User: I'm studying a nanobody modelled against a LIM zinc-binding domain-containing protein from Tylenchina. These are the sequences, each numbered sequentially along the chain shown rather than by an antibody scheme.
Target: MHIPGNNPPLCDICSEPVDFTEPKVKIQKQIIHKECFKCIICDEQLEIGCCAMDHGLCRYFGPMWFCQVHMGLGSGEKYALMKQRMQEMRQK
Starting nanobody: QVQLQESGGGLVQAGGSLRLSCAASGYTLSRAATGWYRQAPGKEREFVAAIFWGGGTEYADSVKGRFTISRDNAKNTVYLQMNSLKPEDTAVYYCAAGSWRGFLPEYWGQGTQVTVSS

This is the structural model for those sequences.
Amino acid sequence: MHIPGNNPPLCDICSEPVDFTEPKVKIQKQIIHKECFKCIICDEQLEIGCCAMDHGLCRYFGPMWFCQVHMGLGSGEKYALMKQRMQEMRQK
Amino acid sequence: QVQLQESGGGLVQAGGSLRLSCAASGYTLSRAATGWYRQAPGKEREFVAAIFWGGGTEYADSVKGRFTISRDNAKNTVYLQMNSLKPEDTAVYYCAAGSWRGFLPEYWGQGTQVTVSS
Repeated sequence: MHIPGNNPPLCDICSEPVDFTEPKVKIQKQIIHKECFKCIICDEQLEIGCCAMDHGLCRYFGPMWFCQVHMGLGSGEKYALMKQRMQEMRQK
Repeated sequence: QVQLQESGGGLVQAGGSLRLSCAASGYTLSRAATGWYRQAPGKEREFVAAIFWGGGTEYADSVKGRFTISRDNAKNTVYLQMNSLKPEDTAVYYCAAGSWRGFLPEYWGQGTQVTVSS
């Protein structure tokens, strides 16, 4: 029997489907591939309770998470590090 | 299957304006970073502009103040308004989209030619 409208949810980080067989994290109304739940600055794998978003940056860029080391930086420094990474990746 | 289709390119006199469009199918642009890149003959592809999930924008220094990126979520379409065009803006313009976490686009359109004559 076909079930209309049965689409998998989209990852709030990468915007790709999260298949029912894939590891996922559900946090703050987001659904995120476990592989995508990493610090935006250093790619450290994140765990619930040991990470944070930056509200201002999330409003600008969309959902993102920082590890315990980087979550303590001011928003300006977080932005500078993220911008540097974007520029380096674009030059590759 | 993800498809990005550019339109709006053409020939224009220096000082003129063009508006490029990028319509997406199979991919929701309002939940991703979408941008424009350009490539002139014999040169590396270069970043032009991007709009992020939250509506924030970034521009290459060479186009700041002249180009504006925007998004229409209902039409799943991103636009590049190009004003005060210069001959050095001549290039094939590519729409590109993907997760901003990767900092590089995952999906690309076929490109649209923009030619600016003096």
How does this starting design sit on the target?

Expert: It uses all three CDRs. In CDR1, R31 forms a salt bridge with the target's D12. In CDR2, F52 and W53 rest against the target's F61, while the backbones of G56 and T57 hydrogen-bond to Y60. In CDR3, W100 and F103 cover a greasy patch including I40 and M86, and R101 pairs with D43. All structures and outcomes here are computed, not measured: each verdict on binding is a prediction resting on a modelled interface.

User: Take that as the baseline. G55 in CDR2 lies near the target's Y60 but makes little contact. Would the G55V mutant outcompete the baseline for the target?

Expert: Yes, plausibly: it is predicted to bind better. V55 makes backbone hydrogen bonds with the target's R59 and Y60, and its side chain lies against both. The likely benefit is extra nonpolar surface where glycine has no side chain. V55 joins the baseline.

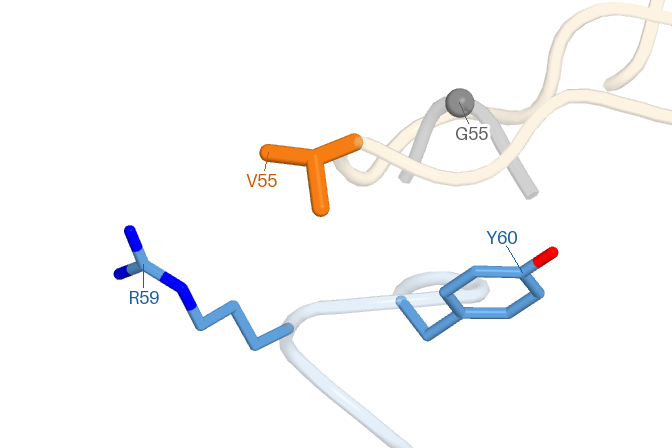
Close-up of G55V, with the old side chain in gray, the new one in orange and the target's R59 and Y60 in blue. In every panel, a dashed line is a polar contact in that particular model; the text goes by what most predictions agree on, which may be fewer bonds.

User: Next is F52L, also in CDR2, where F52 rests against the target's F61. I only have budget for variants that improve binding. Does it qualify?

Expert: It doesn't; predicted binding falls a long way. The model finds no reliable placement for L52, so the contact with F61 can't be counted on. Leucine is greasy too, but smaller and without an aromatic ring, which may be what this spot misses. The baseline keeps F52.

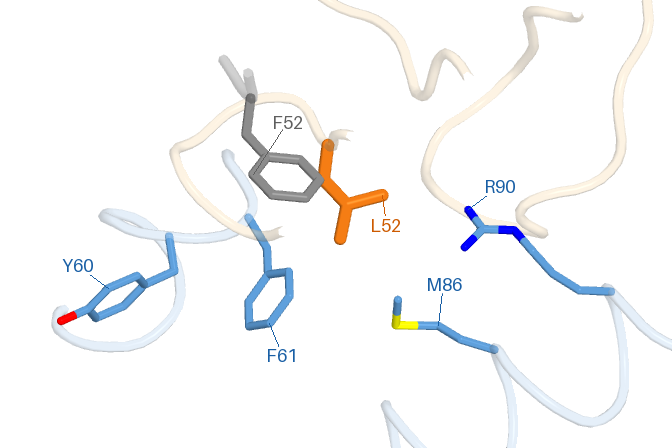
Close-up of F52L with the target's Y60, F61, M86 and R90.

User: Now a double mutant: G54P in CDR2 and L104W in CDR3. True or false: it binds the target less tightly than the baseline does.

Expert: True, it is predicted to bind less tightly. G54 shares a backbone hydrogen bond with the target's F61. P54 loses it, though its ring touches R59, Y60 and F61. W104 only grazes M89 and R90, little more than L104 managed. The lost backbone bond may contribute, but the mutations come together, so neither can be blamed alone. The baseline stands.

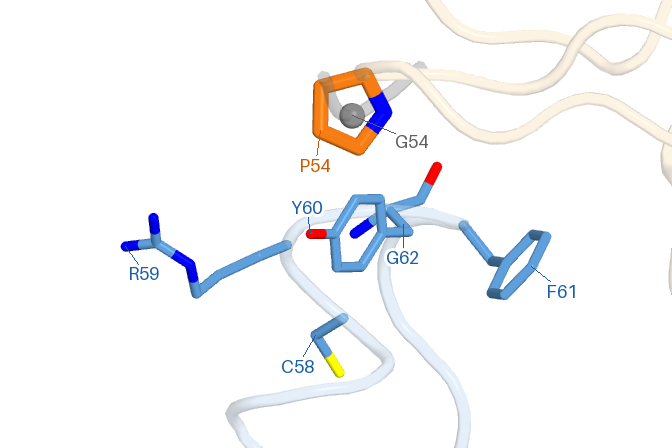
Close-up of G54P with the target's C58, R59, Y60, F61 and G62.

User: What about the two arginines? R31W changes CDR1 and R101F changes CDR3. Would this double mutant outcompete the baseline?

Expert: No, plausibly it would lose, and by a large predicted margin. In the baseline, R31 forms a salt bridge with the target's D12 and R101 forms one with D43; both side chains also hydrogen-bond to target backbone, at L10 and K38. Neither replacement gets a dependable position. Tryptophan and phenylalanine carry no positive charge to answer those acids, a likely problem, though the pair can't show which loss matters more. Both arginines stay.

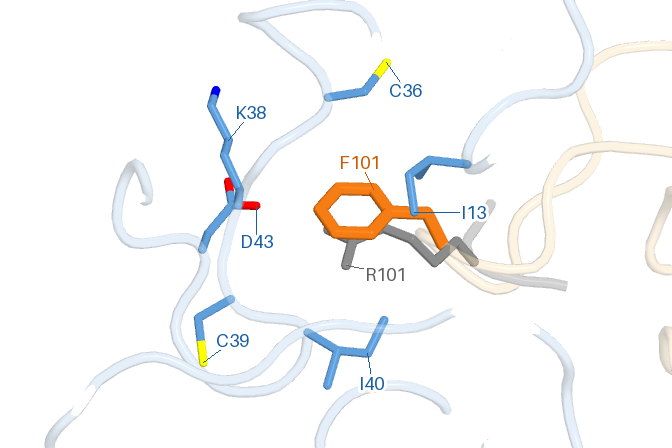
Close-up of R101F with the target's I13, C36, K38, C39, I40 and D43.

User: G56F puts a large ring in CDR2, where G56 shares a backbone hydrogen bond with the target's Y60. Does it qualify as an improvement?

Expert: It doesn't; predicted binding goes down. F56 reaches the target's F61 and Y79, but the bond to Y60 disappears. Nearby, W53 and G54 both lose backbone bonds with F61, and W53 also leaves D12. New contacts by F47, F52 and F103 don't make up for this. A plausible reading is that the bulky ring disturbs a closely fitted loop. G56 remains in the baseline.

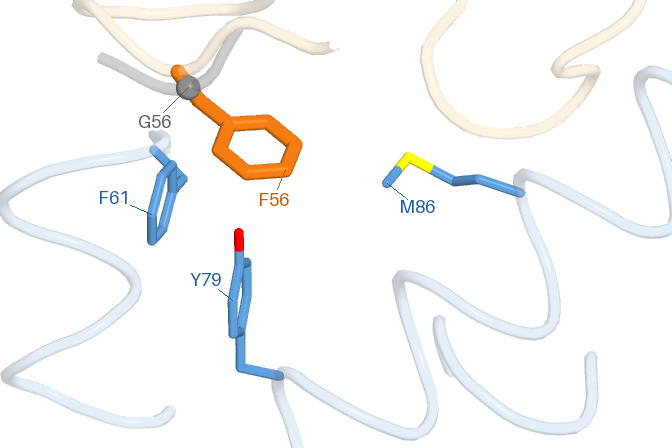
Close-up of G56F, with the old binder laid onto the new pose and the target's F61, Y79 and M86 shown.

User: Next, W53R together with V55G, both in CDR2. True or false: this mutant binds less tightly than the baseline.

Expert: True, and the predicted drop is large. W53 lies against the target's D12, G62 and P63 and shares a backbone bond with F61; V55 covers R59 and Y60. Neither new residue is placed with confidence. V55G merely restores the starting glycine, which costs less by itself, so the size of the fall points towards W53R. Arginine's charge may poorly replace tryptophan's broad aromatic surface. The baseline is unchanged.

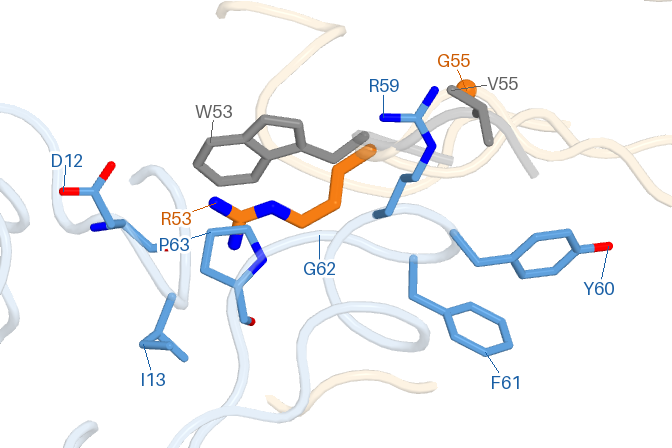
Close-up of W53R and V55G, with the variant laid onto the earlier design's pose and the target's D12, I13, R59, Y60, F61, G62 and P63 shown.

User: Moving to CDR3, consider W100I with F103Y. W100 covers the target's I40, F61, M64 and M82, and F103 covers M86 and M89. Would this double mutant outcompete the baseline?

Expert: Yes, plausibly, with a large predicted gain. I100 keeps F61 and M64 but gives up I40 and M82; Y103 trades its methionines for R85. Elsewhere, F52 adds Y60, F47 reaches R90, and E58 forms a salt bridge with K83, while V55 no longer packs against Y60. Those gains may help, but the contacts don't fully explain the jump, or divide it between the mutations. I100 and Y103 enter the baseline.

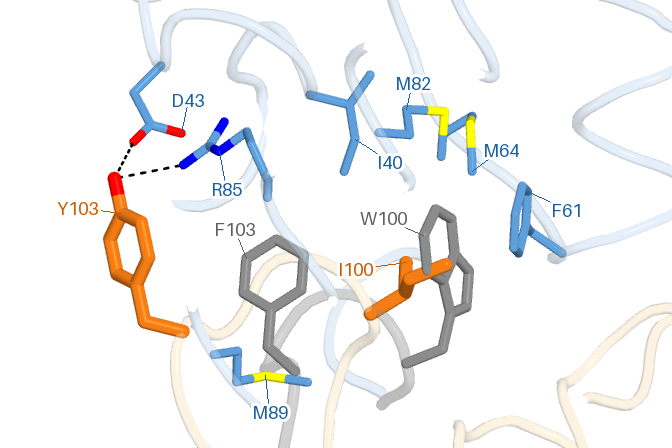
Close-up of W100I and F103Y with the target's I40, D43, F61, M64, M82, R85 and M89.

User: With that baseline, try F52N and V55L in CDR2. F52 now touches the target's Y60 and F61, and V55 lies on R59. Does the pair qualify?

Expert: It doesn't; predicted binding drops sharply. Neither N52 nor L55 gets a trustworthy position. Asparagine is small and polar, a likely mismatch for the aromatic surface F52 covers. L55 remains greasy, but its own effect can't be separated here. F52 and V55 stay.

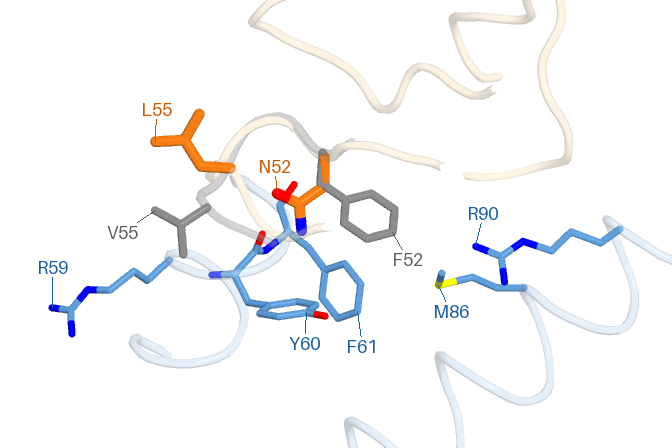
Close-up of F52N and V55L, with the variant laid onto the earlier design's pose and the target's R59, Y60, F61, M86 and R90 shown.

User: G54I revisits the CDR2 glycine that shares a backbone bond with the target's F61. True or false: it binds less tightly than the baseline.

Expert: True, it is predicted to bind far less tightly. The model no longer gives I54 a dependable pose, so the bond to F61 can't be relied on. Isoleucine adds a bulky side chain where glycine has none, and there may be no room for it. The baseline retains G54.

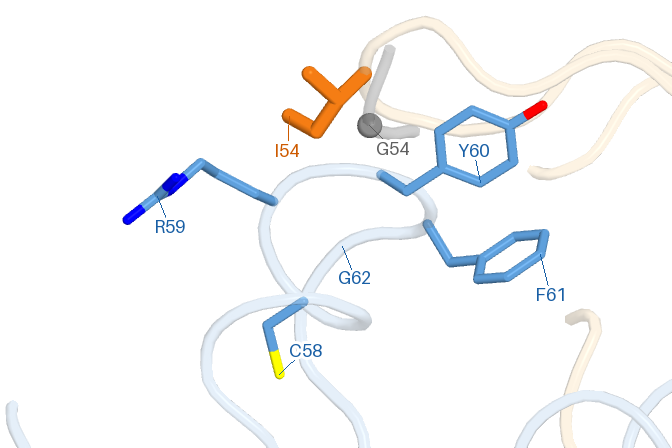
Close-up of G54I with the target's C58, R59, Y60, F61 and G62.

User: How about W53S? Would swapping that large CDR2 ring for a small polar side chain outcompete the baseline?

Expert: No, plausibly it would lose. S53 keeps the backbone bond with the target's F61, and its side chain adds a hydrogen bond to F61's backbone. But it abandons D12, G62 and P63, and farther off, Y27 loses E16 and E58 loses K83. The likely lesson is that one small polar contact doesn't repay tryptophan's lost surface. W53 stays.

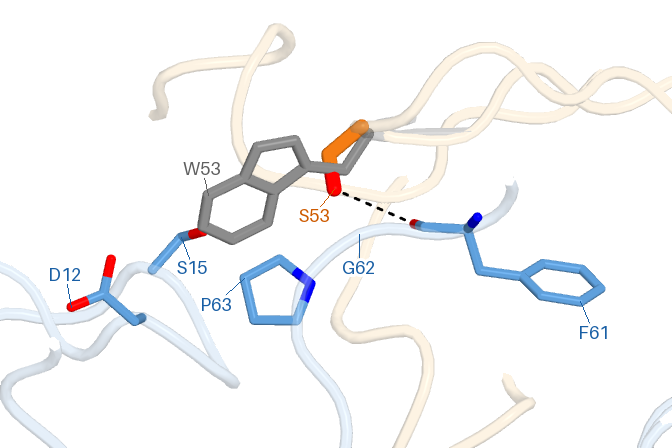
Close-up of W53S with the target's D12, S15, F61, G62 and P63.

User: Another CDR2 pair is A50M with F52S. A50 sits at the edge of contact near the target's R90, while F52 covers Y60 and F61. Does it qualify?

Expert: It doesn't; predicted binding falls steeply. Neither M50 nor S52 is confidently placed. Serine is too small to replace F52's aromatic surface, which probably hurts, but A50M's share remains unknown. The baseline keeps A50 and F52.

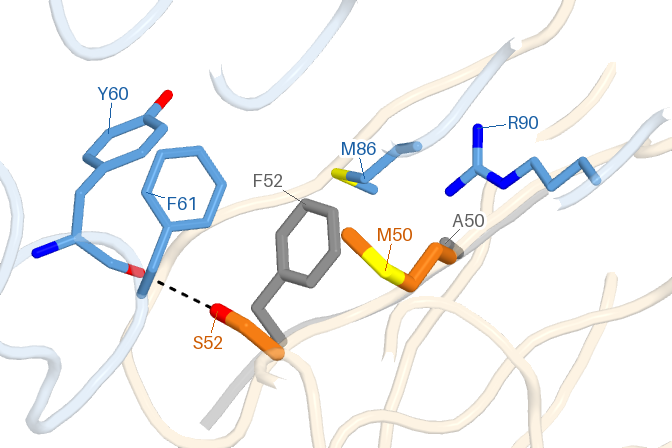
Close-up of F52S and A50M with the target's Y60, F61, M86 and R90.

User: E58 in CDR2 forms salt bridges with the target's K83 and R90. True or false: the E58L mutant binds less tightly than the baseline.

Expert: True, with a large predicted loss. L58 has no reliable pose. Leucine is uncharged, so it can't pair with K83 or R90, and that missing charge is the likeliest reason. E58 stays in the baseline.

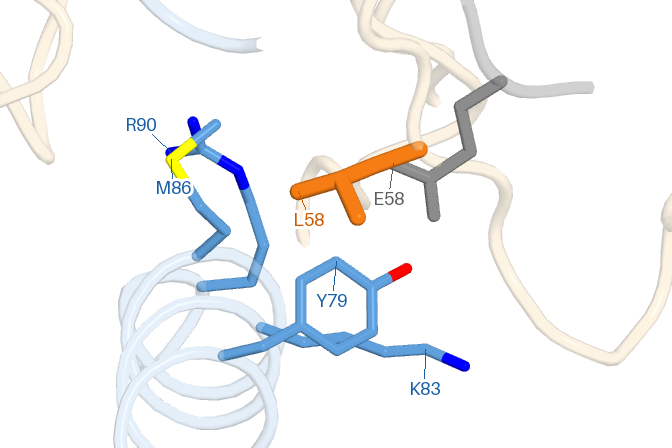
Close-up of E58L with the target's Y79, K83, M86 and R90.

User: Does F52L deserve a second look now that CDR3 has changed? Would it outcompete this baseline?

Expert: No, plausibly it would lose, again by a wide predicted margin. This time L52 is placed, and it still touches the target's Y60 and F61. Y27 loses a hydrogen bond to C14's backbone, and I100 leaves M64. These changes look modest for so large a drop; the missing aromatic ring is a reasonable suspect, not a proven cause. F52 remains.

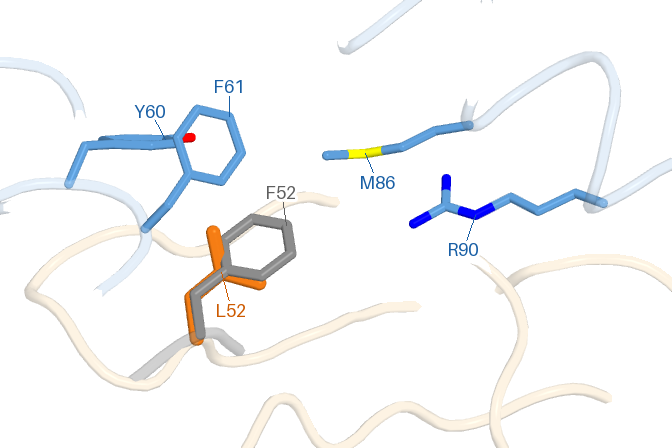
Close-up of F52L in the updated baseline with the target's Y60, F61, M86 and R90.

User: W53H and V55F keep rings in play at both CDR2 positions. Does this double mutant qualify?

Expert: It doesn't; predicted binding goes down. H53 keeps the backbone bond with the target's F61 and touches G62 and P63, but loses D12. F55 keeps its backbone bonds and adds Y60 to its contact with R59. Meanwhile I100 loses F61. Histidine's smaller ring may cover too little, though the pair can't isolate that. W53 and V55 stay.

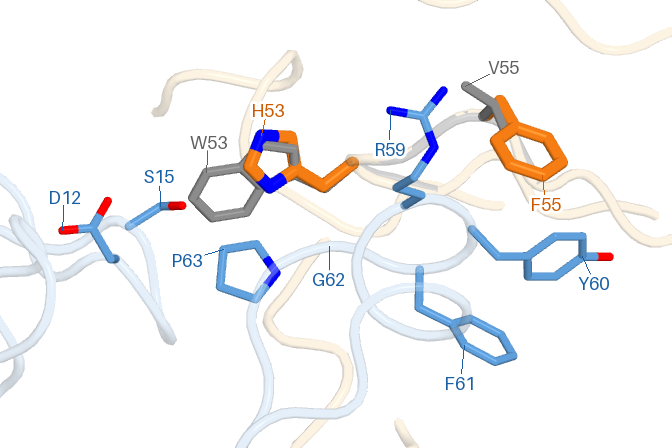
Close-up of W53H and V55F with the target's D12, S15, R59, Y60, F61, G62 and P63.

User: Now T57M in CDR2 with S99F in CDR3. S99's side chain hydrogen-bonds to the backbone of the target's I13. True or false: this mutant binds less tightly than the baseline.

Expert: True, and by a large predicted margin. M57 keeps its backbone bond to the target's Y60. F99 loses both the bond to I13 and the contact with C14, while I100 lets go of F61 and M64. Phenylalanine can't make serine's side-chain hydrogen bond, a likely part of the loss, though T57M may contribute. The baseline is unchanged.

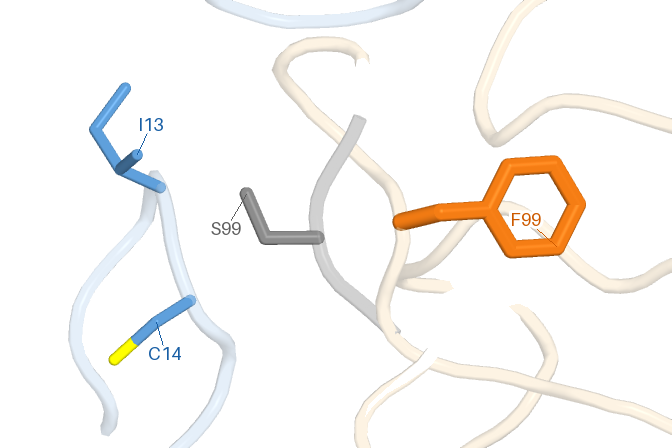
Close-up of S99F with the target's I13 and C14.

User: Consider F52Y with G102F. The first keeps a ring in CDR2; the second adds one in CDR3, where G102 has no steady contact. Would this mutant outcompete the baseline?

Expert: Yes, plausibly: it is predicted to bind better. Y52 keeps F52's contacts with the target's Y60 and F61, while F102 just brushes C14, C36 and M89. Retaining the aromatic ring fits the pattern at position 52, but the contacts hardly explain the gain and can't apportion it. Both mutations join the baseline.

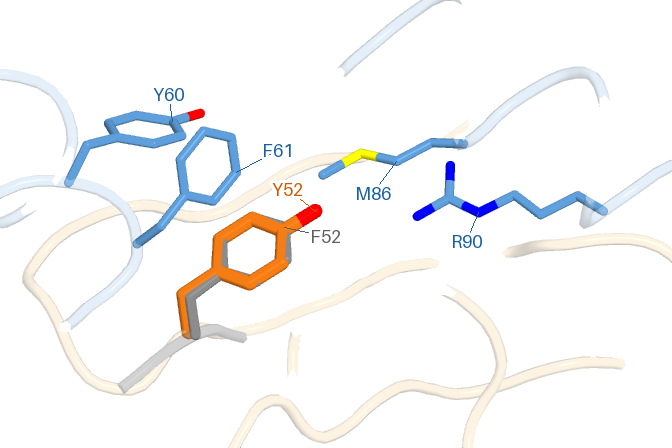
Close-up of F52Y with the target's Y60, F61, M86 and R90.

User: So which design comes out on top overall?

Expert: This latest baseline, carrying G55V, W100I, F103Y, F52Y and G102F, is predicted to bind far better than the starting design.
Overall best nanobody: QVQLQESGGGLVQAGGSLRLSCAASGYTLSRAATGWYRQAPGKEREFVAAIYWGVGTEYADSVKGRFTISRDNAKNTVYLQMNSLKPEDTAVYYCAAGSIRFYLPEYWGQGTQVTVSS

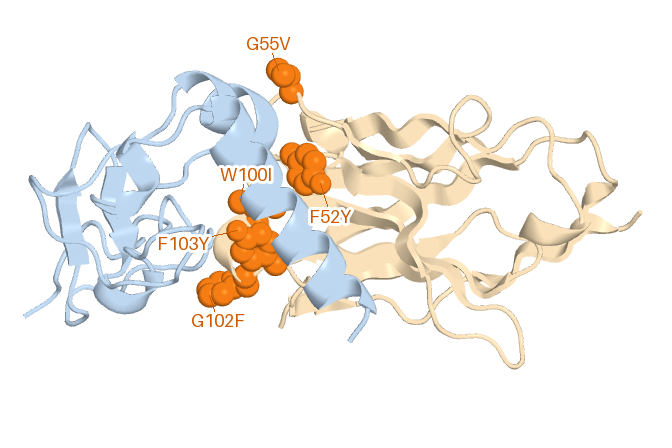
The whole final complex, with the target in pale blue, the binder in pale orange and the side chains that differ from the start as orange spheres.

User: What, then, does this target want from a binder?

Expert: The predictions favor a CDR2 fitted closely along the target's R59 to P63. Position 52 wants an aromatic ring: phenylalanine and tyrosine serve, while leucine fails twice and asparagine and serine fail in pairs. Position 53 favors tryptophan over serine, and probably over arginine and histidine. Keep glycine at 54 and 56, where added bulk accompanies lost or unreliable backbone bonds. Valine suits 55 better than glycine.

Charge matters around that core. Keep E58 for the target's K83 and R90. R31 and R101 are sensible to keep for D12 and D43, though they are tested only together. S99 probably earns its place through I13, with T57M clouding that test.

In CDR3, isoleucine at 100 with tyrosine at 103 is favored as a pair. In the final model, I100 meets F61, M64 and M86, while Y103 spans I40, M82, R85, M86 and M89 and hydrogen-bonds to I40's backbone. F102 is promising but unproven alone. Above all, avoid shrinking the ring at 52, crowding the CDR2 glycines or removing E58's charge; more contact surface alone doesn't guarantee better predicted binding.